# Designing a nanobody against the ImmR regulator: a review of the interface

## The surface and the starting nanobody

The nanobody covers a patch made mostly of helix surface on its target, the HTH-type transcriptional regulator ImmR from Stappiaceae. The middle of the patch is aliphatic, with small alanines between larger hydrophobic side chains. Charged residues of both signs lie around it, and a short loop rich in aspartate and glycine closes one side. No one has made or tested any of the binders described here: the structures are computed models, and every effect on binding is a prediction.

Target sequence, ImmR: MSEIGKRLAVVRESAGYSQIPFAEKLGVSQSSYKNYERGASPVPVGLVSRICEEYDVSPAWLLLGEGQIKSEMNGELVEAAVLAVEKFAQMNDLEPPLERKAKLIRFVYEEVISGRDFGDKELRRIFNTVL

Starting nanobody: DVQLQESGGGLVQAGGSLRLSCAASGSISDLIAMGWWRQAPGKEREFVARILAERYASLADSVKGRFTISIDSAENTLALQMNRLKPEDTAVYYCFAFGLGDYWGQGTQVTVSS

The predicted pose of the binder on its target:
């Protein structure tokens, strides 16, 4: 198994997919995907780019095995999550414990970075549930 | 209570551009999030774009690379720049704000002819 193919399997398993569903999600044939993991075919650069973007994987790690598997934290999103939680608390006259605010900030960050287009009903539910 | 008023909709040929605006009655800085949703005939309302805390924009996969969401703090408006429009973008576009309550505009029609 090629070093890139081995790391590709790590990304797939971390995302909770077996090979066939992962290939389908990526829009590639099952045989092509299996060949990428085995190292029988080179992984197309366009596919590498999509995987790194969709799963927050460092291109340096996937291609070279350097650094950490996950890309650096999105600082702008961290700032937005902090501000959103503080605004919500202030609007509702809440003074939640620091640990609860931290967990909510993390939850907001993770929900947004996942790329899901959750509705605004879901956002309000998240805030109401954690607080 | 926040009132939202959309403008900028209309008829455009495929490949064209439109810019939607949403005026808010209160300060946008007092809101947690603002965004755009759309509803095509016979379909459910779907998410288009959102700005969280005036800082972080998220866009639906179907519009990434074509649409841009922004806030003009001086004009107290939310904008949606729509480029390379497709007939599939035909819908009523609603401005949405998330704050003390959930606030919706009345909607503006966007029609993209082939």
């Amino acid at each position: 198994m090629s070093e890139i193919g081995k790391r590709l399997a790590v990304v797939r398993e971390s995302a909770g997919y077996s090979q066939i569903p992962f290939a389908e999600k990526l829009g590639v044939s099952q045989s092509s995907y299996k060949n990428y993991e085995r190292g029988a075919s080179p992984v197309p650069v366009g596919l590498v780019s999509r995987i790194c973007e969709e799963y927050d994987v460092s291109p340096a790690w996937l291609l070279l095995g350097e650094g950490q598997i996950k890309s650096e934290m999105n600082g702008e999103l961290v700032e937005a999550a902090v501000l959103a939680v503080e605004k919500f608390a202030q609007m509702n006259d809440l003074e939640p414990p620091l640990e609860r605010k931290a967990k909510l900030i993390r939850f907001v960050y993770e929900e947004v970075i996942s790329g899901r287009d959750f509705g605004d009903k879901e956002l309000r539910r998240i805030f109401n549930t954690v607080l | 209570d926040v009132q939202l008023q959309e403008s900028g909709g209309g008829l455009v040929q495929a490949g064209g551009s439109l810019r939607l605006s949403c005026a808010a009655s209160g300060s946008i800085s007092d809101l947690i999030a603002m965004g755009w949703w759309r509803q095509a005939p016979g379909k459910e309302r779907e998410f288009v774009a959102r700005i969280l805390a005036e800082r972080y924009a998220s866009l639906a996969d179907s519009v990434k690379g074509r649409f841009t969401i922004s806030i003009d703090s001086a004009e107290n408006t939310l904008a949606l720049q729509m480029n390379r429009l497709k007939p599939e973008d035909t819908a009523v576009y609603y401005c949405f704000a998330f704050g003390l309550g959930d606030y919706w505009g009345q909607g503006t029609q966007v029609t993209v002819s082939s």

Both chains are numbered sequentially from their first residue, so nanobody positions do not follow an antibody numbering scheme.

In the starting model, all three nanobody loops touched the target. In CDR1, Ile32 sat against the target's Ala84, Phe88 and Met91, while the backbones of Ser29 and Leu31 hydrogen-bonded to Lys87. In CDR2, Leu52, Ala53 and Arg55 lay along Ala80 and its neighbors, and Tyr56 covered Glu76, Leu77 and Val112 while hydrogen-bonding to Asn74. Arg50 reached the backbone of Phe118. In CDR3, Phe98 packed against Leu123, Arg124 and Phe127, and Asp102 formed a salt bridge with Arg124. This was the first template.

## CDR3 beside Met91 and Arg124

The first mutant, L100T/G101R, was predicted to be neutral, and the template stayed as it was. Leu100 of the nanobody had packed against the target's Met91; Thr100 made only marginal contact there and with Arg124. At the neighboring position, Gly101 had made little contact with Arg124, whereas the backbone of Arg101 hydrogen-bonded to it. The lost hydrophobic contact and the gained hydrogen bond may have offset each other, though the mutations were not tested apart.

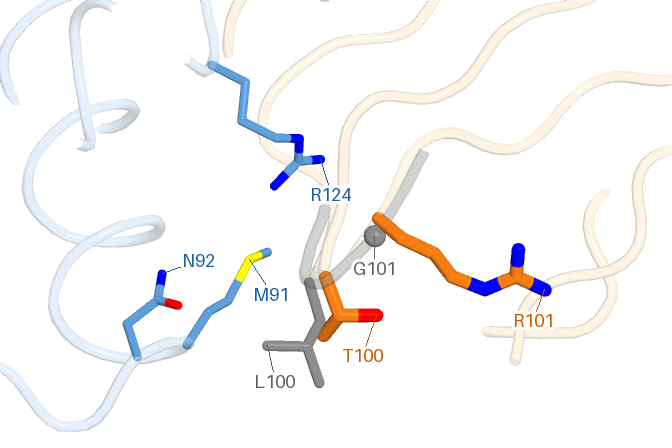
L100T/G101R in CDR3, with the old side chains in gray, the new ones in orange and the target's Met91, Asn92 and Arg124 in blue. In every panel, a dashed line is a polar contact in that particular model; the text counts only contacts that most of the models share.

## CDR2 along Ala80, CDR3 at Arg124

R55I/G101H was predicted to bind more tightly than the template and replaced it. Arg55 of the nanobody had rested on the target's Ala80 and Leu83; Ile55 packed instead against Glu76, Glu79 and Ala80. In CDR3, the backbone of His101 gained a hydrogen bond to Arg124. An uncharged aliphatic side chain probably suits the contact with Ala80, but the gain belongs to the pair, since neither mutation was tried alone.

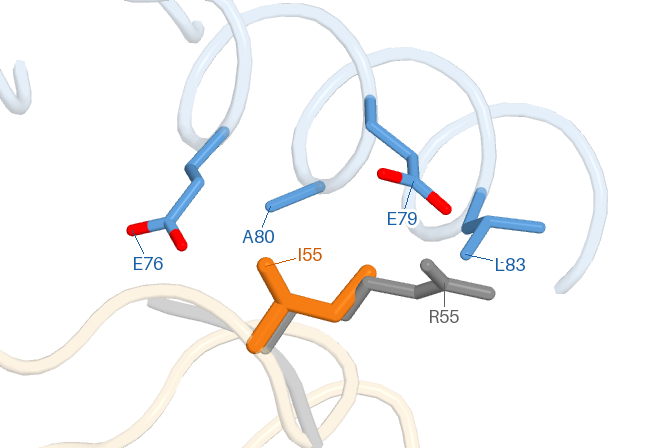
R55I in CDR2, shown with the target's Glu76, Glu79, Ala80 and Leu83.

H101L, made on this new template, was expected to make no real difference, so His101 was kept. The backbone hydrogen bond from position 101 to the target's Arg124 was still there with leucine. Elsewhere, Ile32 picked up contact with Lys87 and Tyr56 lost its contact with Asn74. Because the bond comes from the backbone, the identity of the side chain may matter little here.

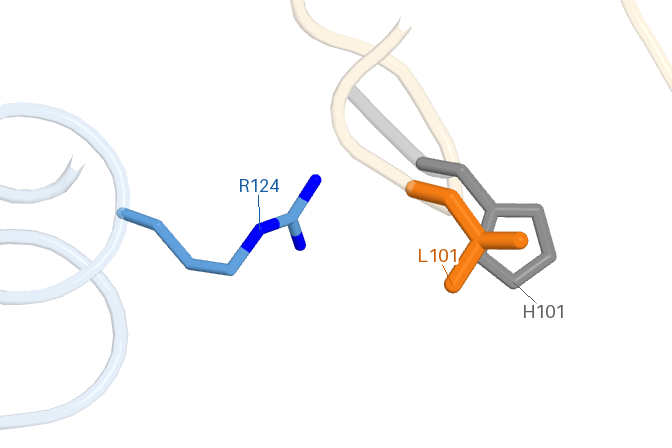
H101L in CDR3, shown with the target's Arg124.

## Across the three loops

I32F/I55N was predicted to bind far more weakly, and the template was retained. Ile32 had filled the space by the target's Ala84, Phe88 and Met91, and Ile55 had covered Glu76, Glu79 and Ala80. The model of the mutant was too uncertain to show what replaced those contacts. Phenylalanine is bulkier than isoleucine and asparagine is far more polar, so either change could have disturbed the fit; the result does not say which did.

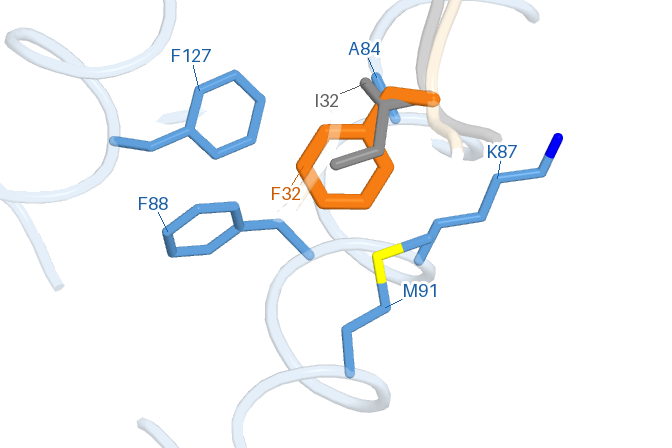
I32F in CDR1, laid onto the earlier design's pose beside the target's Ala84, Lys87, Phe88, Met91 and Phe127.

S29E/R50V/Y56V/F98N was likewise expected to hurt severely, and none of its mutations was carried forward. In the template, the backbone of Ser29 hydrogen-bonded to Lys87, the side chain of Arg50 hydrogen-bonded to the backbone of Phe118, Tyr56 covered Asn74, Glu76, Leu77 and Val112, and Phe98 packed against Leu123, Arg124 and Phe127. Again the mutant gave no trustworthy interface to read. Two aromatic side chains and one charged hydrogen-bonding group were removed together, a plausible cause of the loss, but the blame cannot be divided among the four positions.

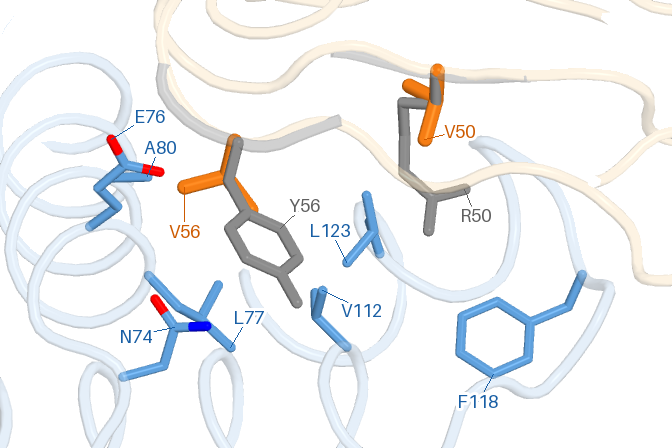
Y56V and R50V in CDR2, laid onto the earlier design's pose beside the target's Asn74, Glu76, Leu77, Ala80, Val112, Phe118 and Leu123.

## CDR1 and CDR3 around Lys87 and Met91

L31F/I32V/F96W/L100R was predicted to be beneficial, and it became the template. Phe31 kept the backbone hydrogen bond to the target's Lys87 that Leu31 had made. Val32 still touched Ala84, Phe88 and Met91, and now also Lys87 and Phe127. Trp96 packed against Asp120, as Phe96 had. Leu100 had packed against Met91; the side chain of Arg100 hydrogen-bonded to that residue's backbone instead, while the Arg100 backbone kept its bond to Arg124. Nearby, Glu54 formed a salt bridge with Lys87. The added polar contacts may have contributed, but the four mutations arrived together and share the credit.

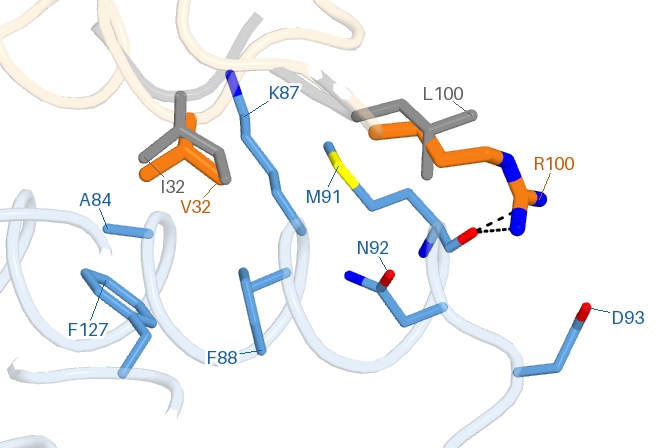
I32V and L100R, shown with the target's Ala84, Lys87, Phe88, Met91, Asn92, Asp93 and Phe127.

## CDR2 from Glu76 to Val112

For Y56R, predicted binding was far weaker, and Tyr56 stayed in the template. The tyrosine had packed against the target's Glu76, Leu77 and Val112; Arg56 kept the two hydrophobic neighbors but lost contact with the glutamate. This was a single mutation, so the loss can be assigned to it. A charged, non-aromatic side chain is probably a poorer partner for Leu77 and Val112 than tyrosine.

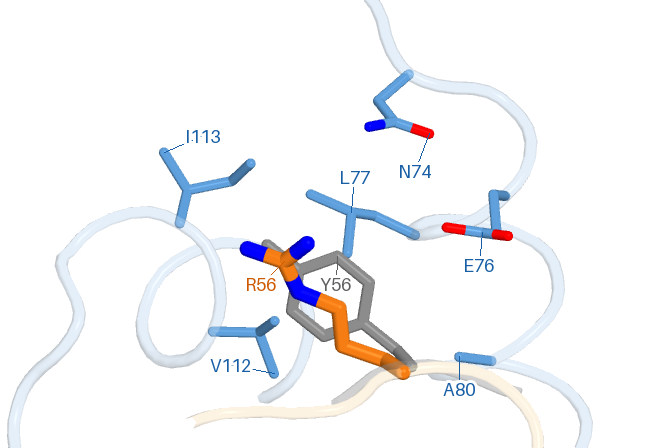
Y56R in CDR2, shown with the target's Asn74, Glu76, Leu77, Ala80, Val112 and Ile113.

I55R/R100V was predicted to be deleterious, and the template did not change. Arg55 formed a salt bridge with the target's Glu79 and packed against Ala80 and Leu83, in place of Ile55's contacts with Glu76, Glu79 and Ala80. Val100 packed against Met91 but, having no polar side chain, could not keep Arg100's hydrogen bond to that residue's backbone. The backbone bond from His101 to Arg124 also disappeared. The new salt bridge evidently did not make up for the pair's combined effect.

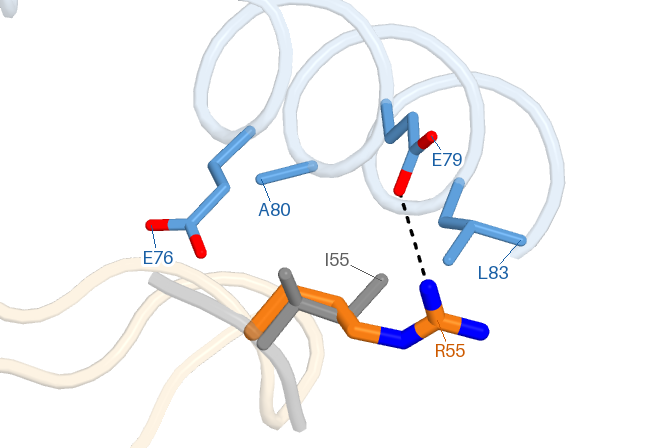
I55R in CDR2, shown with the target's Glu76, Glu79, Ala80 and Leu83.

L52G/W96K was expected to be a much weaker binder, leaving the template in place. Leu52 of the nanobody had packed against the target's Ala80 and Ala84, and Trp96 against Asp120. No reliable arrangement emerged for the mutant, so its own contacts are unknown. Glycine has no side chain to cover the alanines, which may be part of the reason, but the share due to Lys96 cannot be separated.

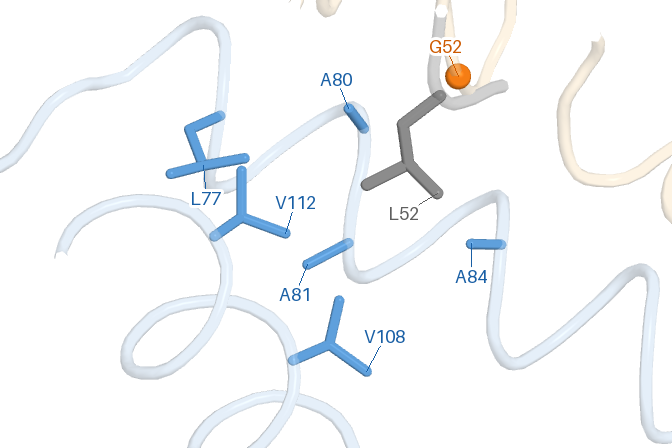
L52G in CDR2, laid onto the earlier design's pose beside the target's Leu77, Ala80, Ala81, Ala84, Val108 and Val112.

Y56K was predicted to bind more weakly, and tyrosine was kept once more. Lys56 still packed against the target's Leu77 and Val112 but, like Arg56, no longer touched Glu76. Arg50 gained a hydrogen bond to the backbone of Phe118, which was not enough to compensate. As with arginine, a flexible charged chain seems a poor stand-in for an aromatic ring.

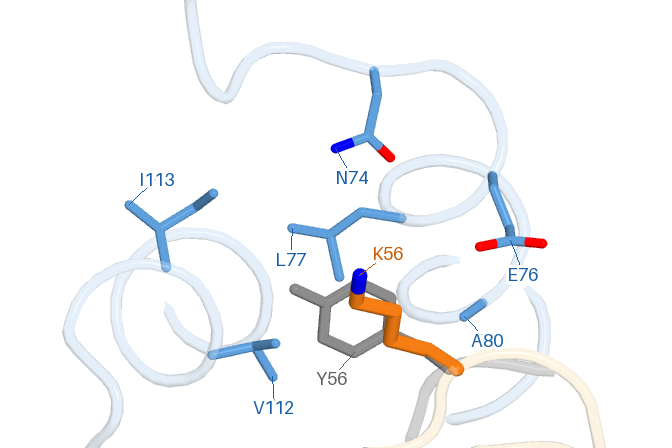
Y56K in CDR2, shown with the target's Asn74, Glu76, Leu77, Ala80, Val112 and Ile113.

## CDR3 over Arg124 and its neighbors

H101L, repeated on the newer template, was again predicted to be neutral, and His101 remained. Leu101 preserved the backbone hydrogen bond to the target's Arg124, and no other contact changed. The same inference holds: the backbone seems to do the work at this position.

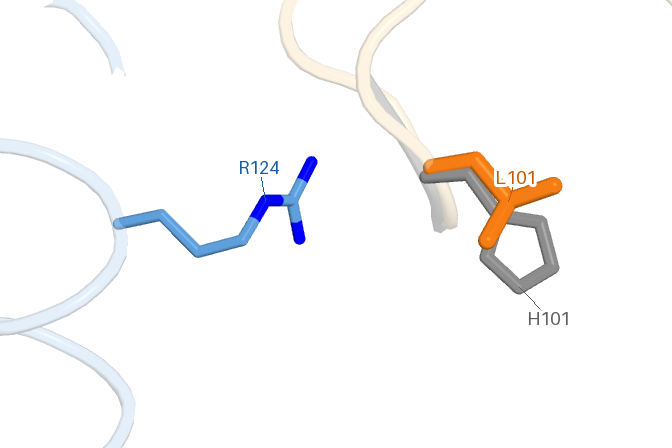
H101L in CDR3 on the newer template, shown with the target's Arg124.

With G99D, predicted binding was weaker, and the glycine was retained. The backbone of Gly99 had hydrogen-bonded to the target's Arg124; that of Asp99 bonded to Asn92 instead. Arg100 next door lost both its side-chain bond to the backbone of Met91 and its backbone bond to Arg124, though it gained contact with Phe88. Glycine is the smallest residue, so the added side chain may have forced this part of CDR3 to shift.

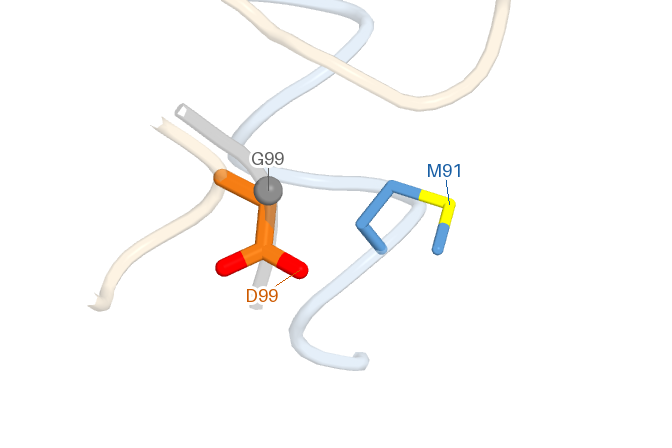
G99D in CDR3, shown with the target's Met91.

F98Q/R100W was predicted to be strongly deleterious, and the template was unchanged. Phe98 had packed against the target's Phe88, Leu123, Arg124 and Phe127; Gln98 kept only Leu123. Trp100 packed against Phe88 and Asn92 but lost both hydrogen bonds made by Arg100, and Gly99 lost its own to Arg124. Swapping an aromatic residue for a polar one in a largely hydrophobic setting probably cost binding, although Trp100 may share the blame.

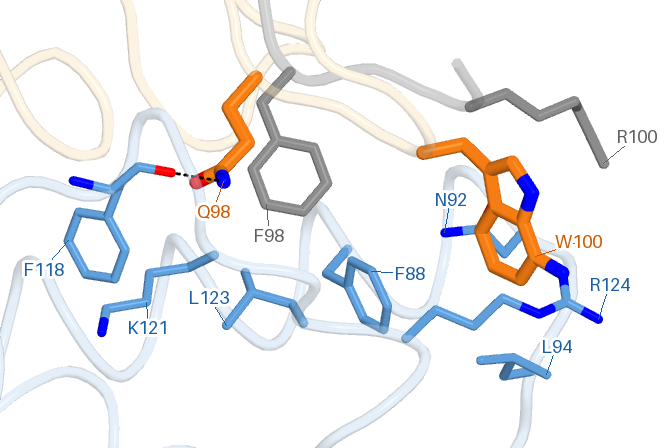
F98Q/R100W in CDR3, shown with the target's Phe88, Asn92, Leu94, Phe118, Lys121, Leu123 and Arg124.

## Position 52, between the helices and Leu123

L52P was expected to hurt badly, so Leu52 was kept. The leucine had packed against the target's Ala80 and Ala84, and the proline mutant gave no dependable picture of what followed. Proline is rigid and may not suit the shape of CDR2 here, but the model cannot confirm this.

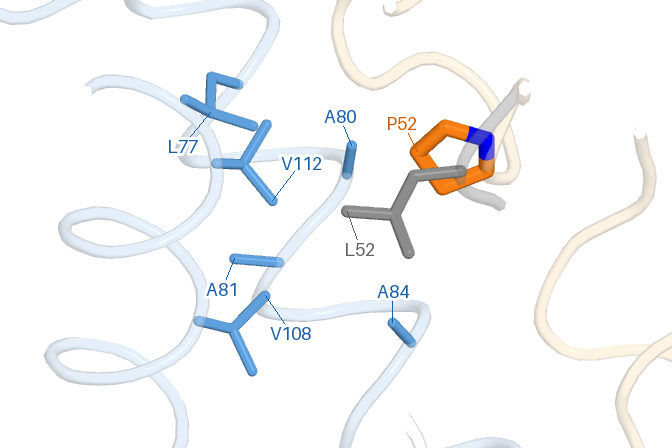
L52P in CDR2, laid onto the earlier design's pose beside the target's Leu77, Ala80, Ala81, Ala84, Val108 and Val112.

L52Y was predicted to be a stronger binder than the template and took its place. Tyr52 left the target's Ala80 and Ala84 and packed against Val112 and Leu123, while Arg50 gained a hydrogen bond to the backbone of Phe118. Some contacts were given up: Ala53 no longer touched Ala84, nor Trp96 Asp120. The nanobody's Asp102 also no longer sat close to the like-charged Asp120. A large aromatic side chain offers more surface to hydrophobic neighbors, which probably helped, and as a single mutation it earns the credit.

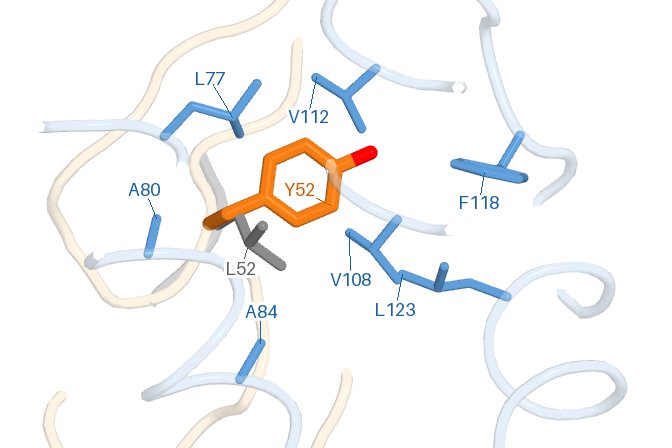
L52Y in CDR2, shown with the target's Leu77, Ala80, Ala84, Val108, Val112, Phe118 and Leu123.

This last template was the best design overall, predicted to bind far more tightly than the starting nanobody. It carries L31F/I32V/L52Y/R55I/F96W/L100R/G101H.

Final nanobody: DVQLQESGGGLVQAGGSLRLSCAASGSISDFVAMGWWRQAPGKEREFVARIYAEIYASLADSVKGRFTISIDSAENTLALQMNRLKPEDTAVYYCWAFGRHDYWGQGTQVTVSS

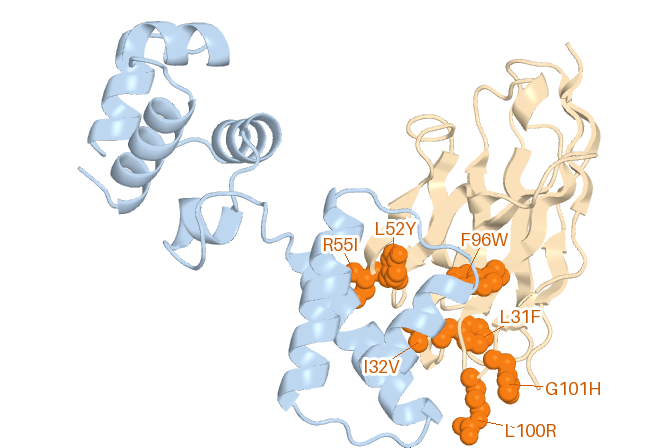
The whole final complex, with the target in pale blue, the nanobody in pale orange and the side chains that differ from the start as orange spheres.

## What this target wants from a binder

The predictions favor aromatic side chains at two CDR2 positions. Tyr56 should stay over Glu76, Leu77 and Val112, since arginine and lysine each weakened predicted binding on their own. Position 52 favors tyrosine, facing Val112 and Leu123; proline was poor alone, and glycine was poor in a pair.

Position 55 appears to prefer isoleucine beside Ala80, and position 32 a compact aliphatic residue such as valine near Ala84 and Phe88. Both readings rest on combined mutations. So does the case for Phe98, whose polar replacements appeared only in mutants that fared badly.

Around Met91 and Arg124, hydrogen bonds matter as well as packing. Gly99 is best left alone. Arg100 looks useful for its bond to the backbone of Met91, though it was never tested by itself. Position 101 tolerates histidine or leucine, so it is a reasonable place to vary for other needs.

What to avoid is charge in place of Tyr56, loss of the side chain at position 52, and the assumption that a new salt bridge, such as Arg55 with Glu79, will pay for contacts lost elsewhere.